Designing a minibinder for the chromo domain of CHROMATIN REMODELING 5

A tryptophan on one of the target's strands offers a binder both a broad aromatic face to pack against and a ring nitrogen that can donate a hydrogen bond. The target is the chromo domain of Arabidopsis thaliana CHROMATIN REMODELING 5, and the binder is a helical protein of 90 residues. All structures and binding outcomes here are computed rather than measured.

Target sequence: DVIEKVLWHQLKGMGEDVQTNNKSTVPVLVSQLFDTEPDWNEMEFLIKWKGQSHLHCQWKTLSDLQNLSGFKKVLNYTKK

Starting binder: SDDVSEEEIKEVEKQIEYDVKKYGLSPSLKSTLLKLLKVLGLPDIVYLVLDYINAKDKKESVERIEEALIKAGGNLPMFINLVANLAQNQ

The two are predicted to dock like this:
């Protein structure tokens, strides 16, 4: 798999909470608003894959991504 | 960087207008897609929404996106999280 672009980020595990617990859809984490720099090791990233449509994007962690082609794009995303 | 070219903005805006007419999308959803594109500079989220609508049963897909918009209540990060969840089929 080749990383094309990082589309968004959220706190690890939040995707499961959104799916199974409506309570997690109410608050927006401060890190998504970029008021302070996130702890990127606690985040997962919405990845657009090269050669696949946006519909097939996936949430991935730094550990998941660190050895993949295009990882520099994740690092660039965190430099905001 | 949040830089989106003016050419890309114009092209995505045309796609939004086309899909709004084709699927009868609400004015609120149209406004939200334009905000994502023009204010937040997130054309890829717009593409995700439009791909979702086009890829499956179009009436059901539109209903799910509109429901996510209502749940978000104007909170764009929440809307993005809900849409990404819909796309993952999980």

That tryptophan is target Trp8, initially met by binder Leu42, Pro77, Ile80 and Asn81. The binder's helix 3 lies against target Lys5, Leu7, His54, Leu55 and Cys57, while helix 5 reaches target Val18, Leu46 and Trp59. Each round mutates the reference, meaning the best binder so far.

Problem, round 1. Would swapping the starting design for a variant with tyrosine 47 to leucine, aspartate 57 to serine and proline 77 to threonine improve predicted binding?

Solution. Yes, an improvement, and this becomes the reference. In helix 3, Leu47 keeps the tyrosine's contact with target His54, although binder Leu48 loses target Cys57. In helix 5, Thr77 rests against target Gln32, whereas the proline met Trp8. Loop position 57 has no lasting contact either way. No single mutation can take the credit.

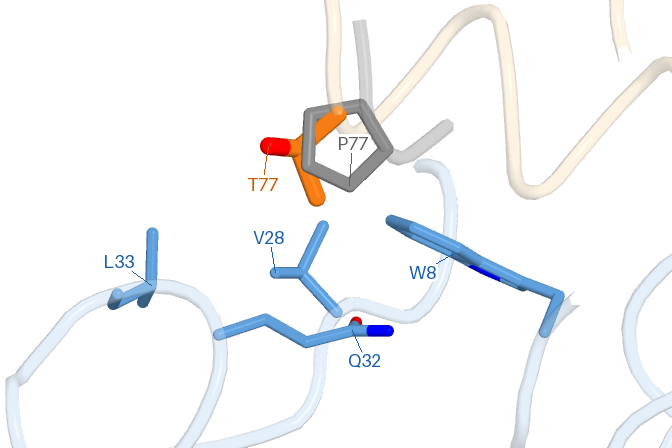
Proline 77 to threonine, with the old side chain gray, the new one orange, and target residues, including Trp8 and Gln32, blue. Throughout, dashed lines are the polar contacts of just the one model drawn; the description keeps to bonds found in a majority of the models.

Problem, round 2. Which direction does predicted affinity move with alanine 84 to valine and glutamine 88 to lysine?

Solution. Downward, so the reference stands. In helix 5, the larger Val84 touches target Leu46 as well as Trp59, but Lys88 gives up the glutamine's packing on Trp59, and the binder shifts. These changes may outweigh a new salt bridge between binder Asp2 and target Lys5.

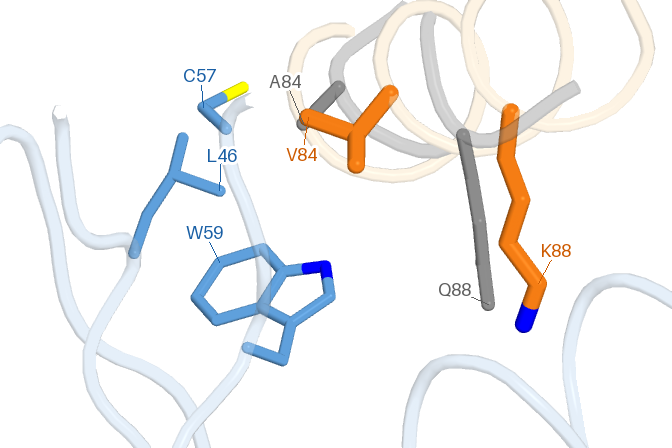
Alanine 84 to valine and glutamine 88 to lysine near target Leu46, Cys57 and Trp59, with the old binder overlaid on the new pose.

Problem, round 3. Determine whether a variant with aspartate 3 to proline, threonine 32 to isoleucine and tyrosine 52 to threonine retains, exceeds or falls short of the reference's predicted binding.

Solution. It falls far short and is dropped. In helix 3, the short Thr52 only grazes target Leu55, where the tyrosine packed, and binder Gln88 loses target Trp59. Positions 3 and 32 make no regular contact, though they might affect the binder's fold.

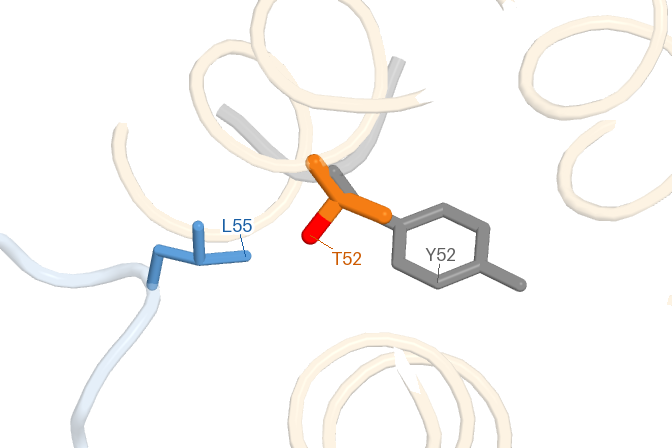
Tyrosine 52 to threonine beside target Leu55.

Problem, round 4. What is the predicted effect on binding of lysine 30 to arginine and leucine 76 to isoleucine?

Solution. Neutral, and the reference stays. These conservative mutations, in helices 2 and 5, involve no consistent target contact before or after. New contacts elsewhere, such as binder Ala55 against target Leu55, bring no evident benefit.

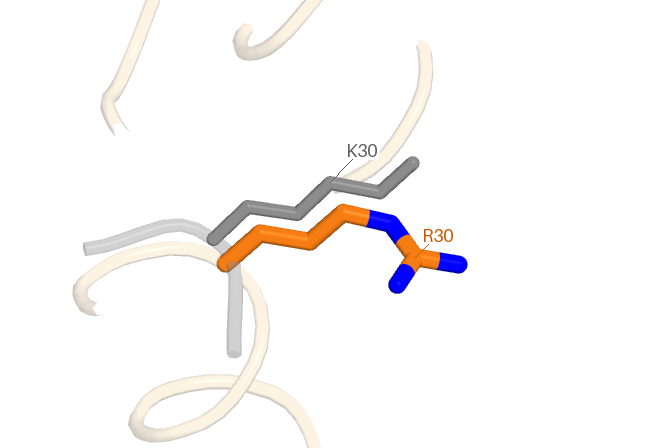
Lysine 30 to arginine, with no target residue near enough to draw.

Problem, round 5. Would adopting aspartate 2 to proline, threonine 32 to isoleucine and glutamate 67 to lysine improve predicted binding?

Solution. No, a setback, and none is kept. These positions, in the opening loop and helices 2 and 4, have no steady hold on the target in either design. Contacts are gained elsewhere, so the interface does not explain the decline.

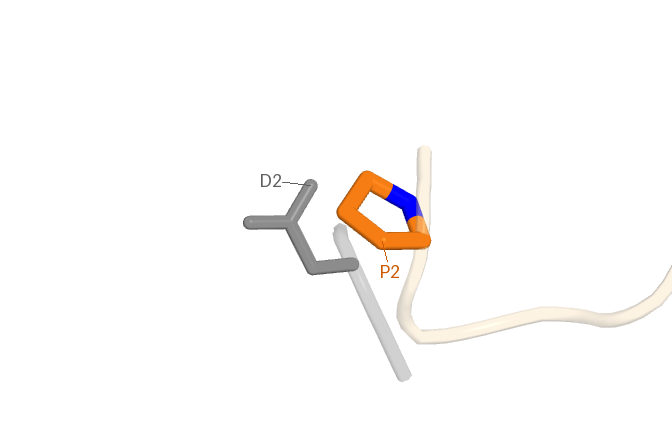
Aspartate 2 to proline, with no target residue close enough to show.

Problem, round 6. Which way does modelled affinity move with leucine 48 to threonine, lysine 71 to asparagine, alanine 84 to isoleucine and asparagine 85 to serine?

Solution. Sharply downward, so the reference holds. No reliable bound arrangement emerges. In the reference, Leu48 meets target His54, Lys71 meets Val26 and Ala84 meets Trp59, while Asn85 hydrogen-bonds to target Gln10 and Trp59. Shortening three side chains while enlarging another plausibly spoils this fit.

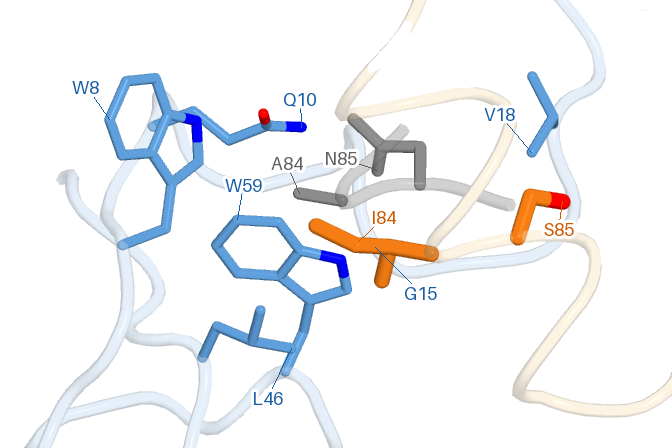
Alanine 84 to isoleucine and asparagine 85 to serine, with target residues including Gln10, Leu46 and Trp59.

Problem, round 7. Does a variant with leucine 40 to aspartate, leucine 76 to isoleucine, alanine 84 to valine and glutamine 88 to lysine retain, exceed or fall short of the reference's predicted binding?

Solution. It exceeds it and becomes the reference. The binder shifts, and Ile76 now lays its hydrophobic side chain against target Trp8. Position 84 trades target Trp59 for Leu46, and position 88 leaves Trp59 to brush Gln19. Binder Leu48 and Asp51 gain packing on target Leu55, while position 40, in helix 2, still has no stable partner. The mutations at 84 and 88 lose in round 2, and Ile76 brings no evident gain in round 4, so the benefit probably depends on the combination or on an indirect effect of Asp40.

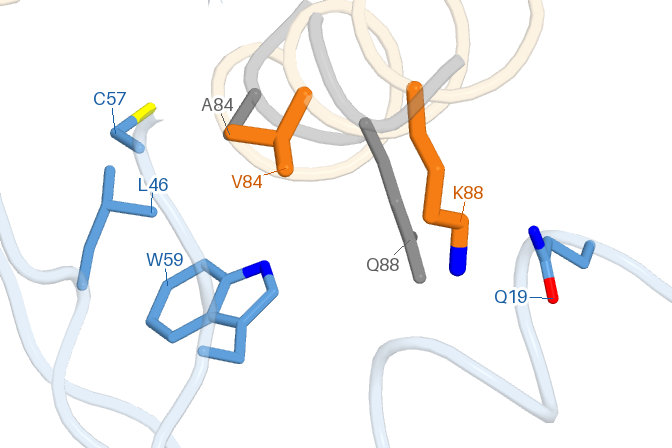
Alanine 84 to valine and glutamine 88 to lysine near target Gln19, Leu46 and Trp59, with the old binder overlaid on the new pose.

Problem, round 8. What is the predicted effect on binding of leucine 42 to phenylalanine, aspartate 51 to leucine and asparagine 85 to glutamine?

Solution. Strongly negative, and the variant is discarded. The original residues touch target Trp8, Leu55 and Gln19, respectively. Their bulkier replacements may crowd the interface, but the complex is too uncertain to show this.

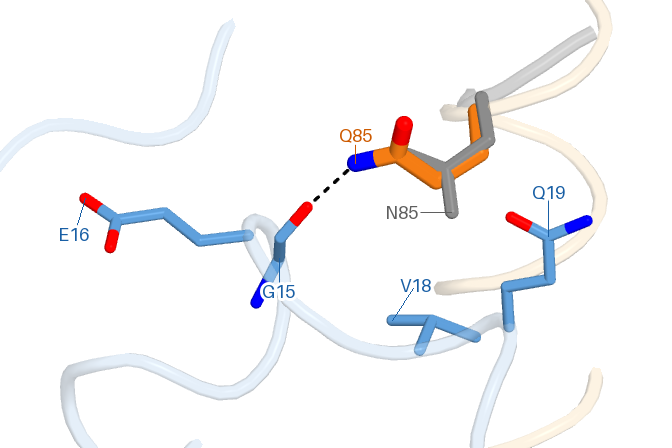
Asparagine 85 to glutamine near target Gly15, Glu16, Val18 and Gln19.

Problem, round 9. Would trading the reference for a variant with aspartate 3 to proline, isoleucine 76 to proline and threonine 77 to asparagine improve expected binding?

Solution. No, a large setback, so the reference remains. The variant cannot be placed with confidence. In the reference, Asp3 only skims the target, but Ile76 packs against target Trp8 and Thr77 now hydrogen-bonds to it. Proline restricts the backbone and might distort this end of helix 5, disturbing both contacts.

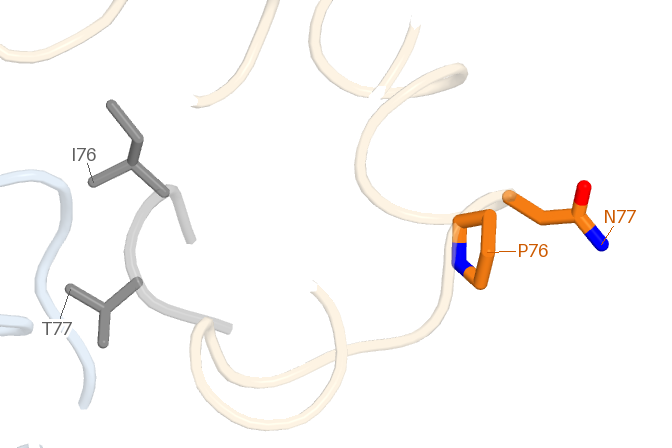
Isoleucine 76 to proline and threonine 77 to asparagine, with the old binder overlaid on the new pose and no target residue near enough to draw.

Problem, round 10. Where does predicted affinity go with tyrosine 18 to glutamate and tyrosine 52 to threonine?

Solution. Nowhere; it stays about level, and the reference is unchanged. Position 18, in helix 1, makes no lasting contact. Thr52 again scarcely reaches target Leu55, but binder Ala55 packs there, perhaps compensating. Tyr52 thus looks dispensable here, which cautions against blaming its loss alone for round 3.

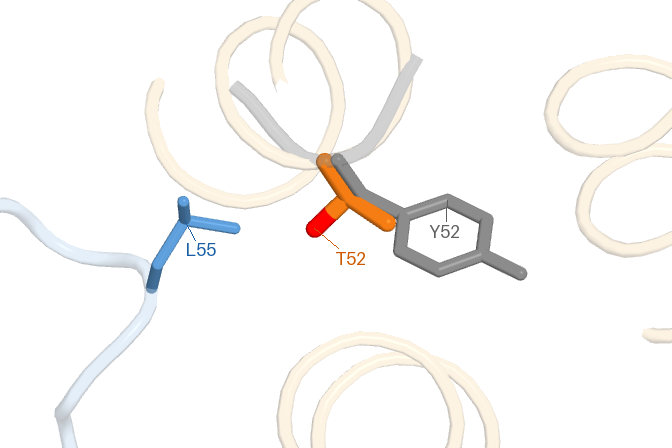
Tyrosine 52 to threonine next to target Leu55.

Problem, round 11. Determine whether a variant with aspartate 2 to proline and serine 28 to arginine retains, exceeds or falls short of the reference's computed binding.

Solution. It exceeds it, and both mutations enter the reference. Neither position, in the opening loop or helix 2, steadily engages the target before or after. Binder Thr77 gains packing on target Gln10 and Val26, and binder Met78 on target Thr25, suggesting an indirect benefit whose cause is unclear.

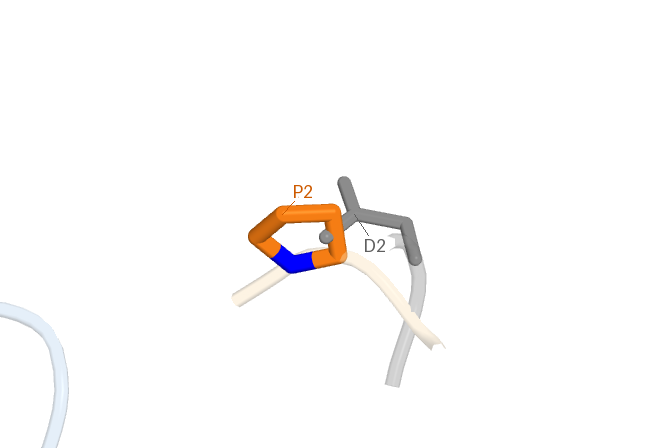
Aspartate 2 to proline, with no target residue within drawing distance.

Problem, round 12. What is the modelled effect on binding of aspartate 44 to tyrosine, leucine 48 to glutamine and glutamine 90 to lysine?

Solution. Strongly negative, with no dependable pose, so the reference stays. Binder Asp44 forms a salt bridge with target Lys5 and a hydrogen bond with His54, and binder Leu48 nestles against target His54, Leu55 and Cys57. Removing that charge and making the leucine polar probably matters more than changing the terminal Gln90, which hardly touches the target.

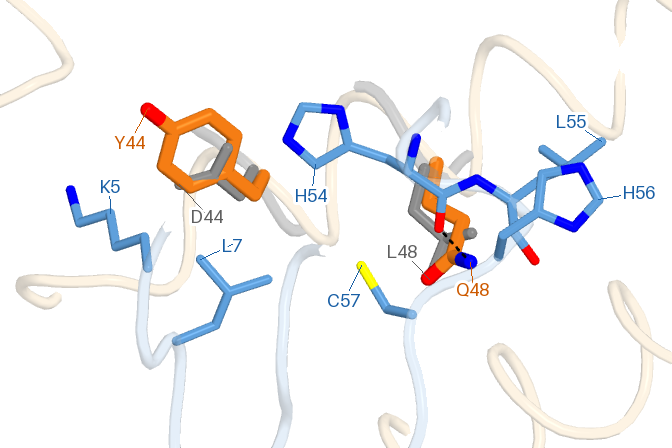
Aspartate 44 to tyrosine and leucine 48 to glutamine, with target residues including Lys5, His54, Leu55 and Cys57.

Problem, round 13. Would switching to aspartate 44 to valine, asparagine 75 to phenylalanine and isoleucine 76 to tryptophan improve predicted binding?

Solution. No, a severe setback, and nothing carries forward. Without a trustworthy pose, the reasons are inferred. Valine cannot pair with the charge of target Lys5, phenylalanine has no polar side chain to replace the loop asparagine that bonds to target Val26's backbone, and tryptophan may be too large beside target Trp8.

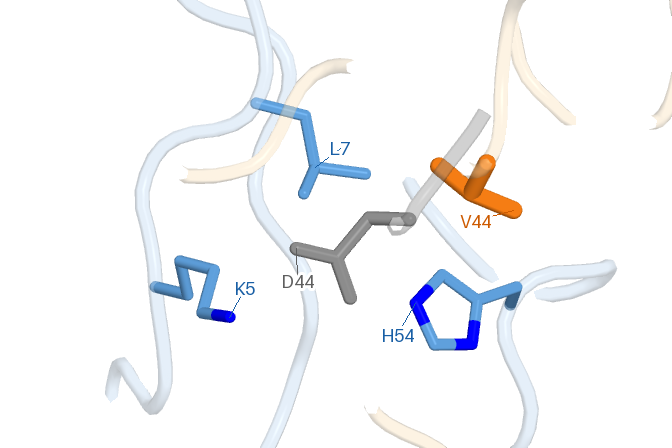
Aspartate 44 to valine near target Lys5, Leu7 and His54.

Problem, round 14. Which direction does predicted affinity move with isoleucine 76 to leucine and threonine 77 to alanine?

Solution. Downward, and the reference is kept. Leu76 still packs against target Trp8. Ala77 keeps target Val26 but loses the hydrogen bond to Trp8 and the contact with Gln10. The missing hydroxyl is a plausible cause, although the two mutations are not separated.

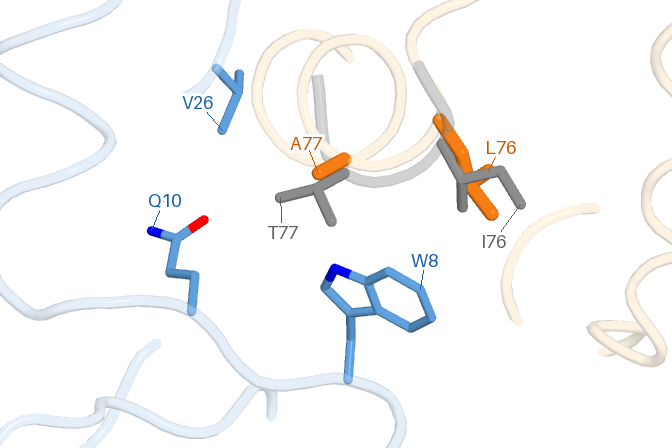
Isoleucine 76 to leucine and threonine 77 to alanine near target Trp8, Gln10 and Val26.

The best design overall comes from round 11 and also carries the mutations of rounds 1 and 7. Its predicted binding is far better than the starting design's, and its interface is modelled with confidence.

Final binder: SPDVSEEEIKEVEKQIEYDVKKYGLSPRLKSTLLKLLKVDGLPDIVLLVLDYINAKSKKESVERIEEALIKAGGNITMFINLVVNLAKNQ

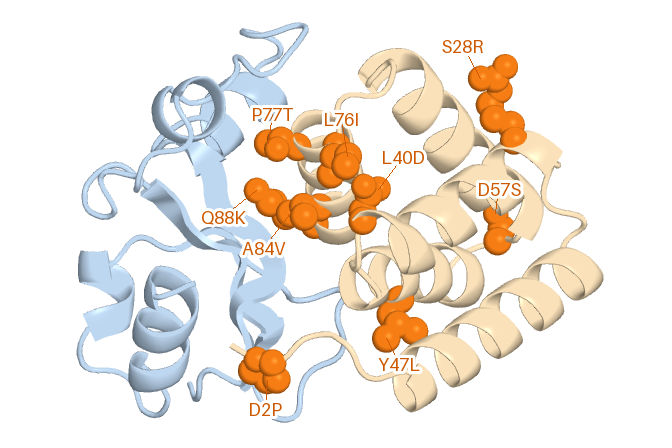
The final complex, with the target pale blue, the binder pale orange and side chains that differ from the start as orange spheres.

Against this target, the predictions favor surrounding Trp8 with medium-sized hydrophobic side chains, supplied by binder Leu42, Ile76 and Ile80, and a small hydrogen-bonding one, Thr77. Nearby, binder Met78 covers target Val18 and Val26, and binder Val84 meets target Leu46. Polar links run from binder Asn75 to the backbone of target Val26 and from binder Asn81 to target Gln10 and Trp59. On helix 3, the predictions favor an acidic residue at 44 facing target Lys5 and His54, and a leucine at 48 against target His54, Leu55 and Cys57.

They disfavor variants that remove the charge at binder position 44, make 48 polar, put proline or tryptophan at 76, replace Thr77, or enlarge several contact residues together. Because every round combines mutations, these preferences remain inferences from groups of changes.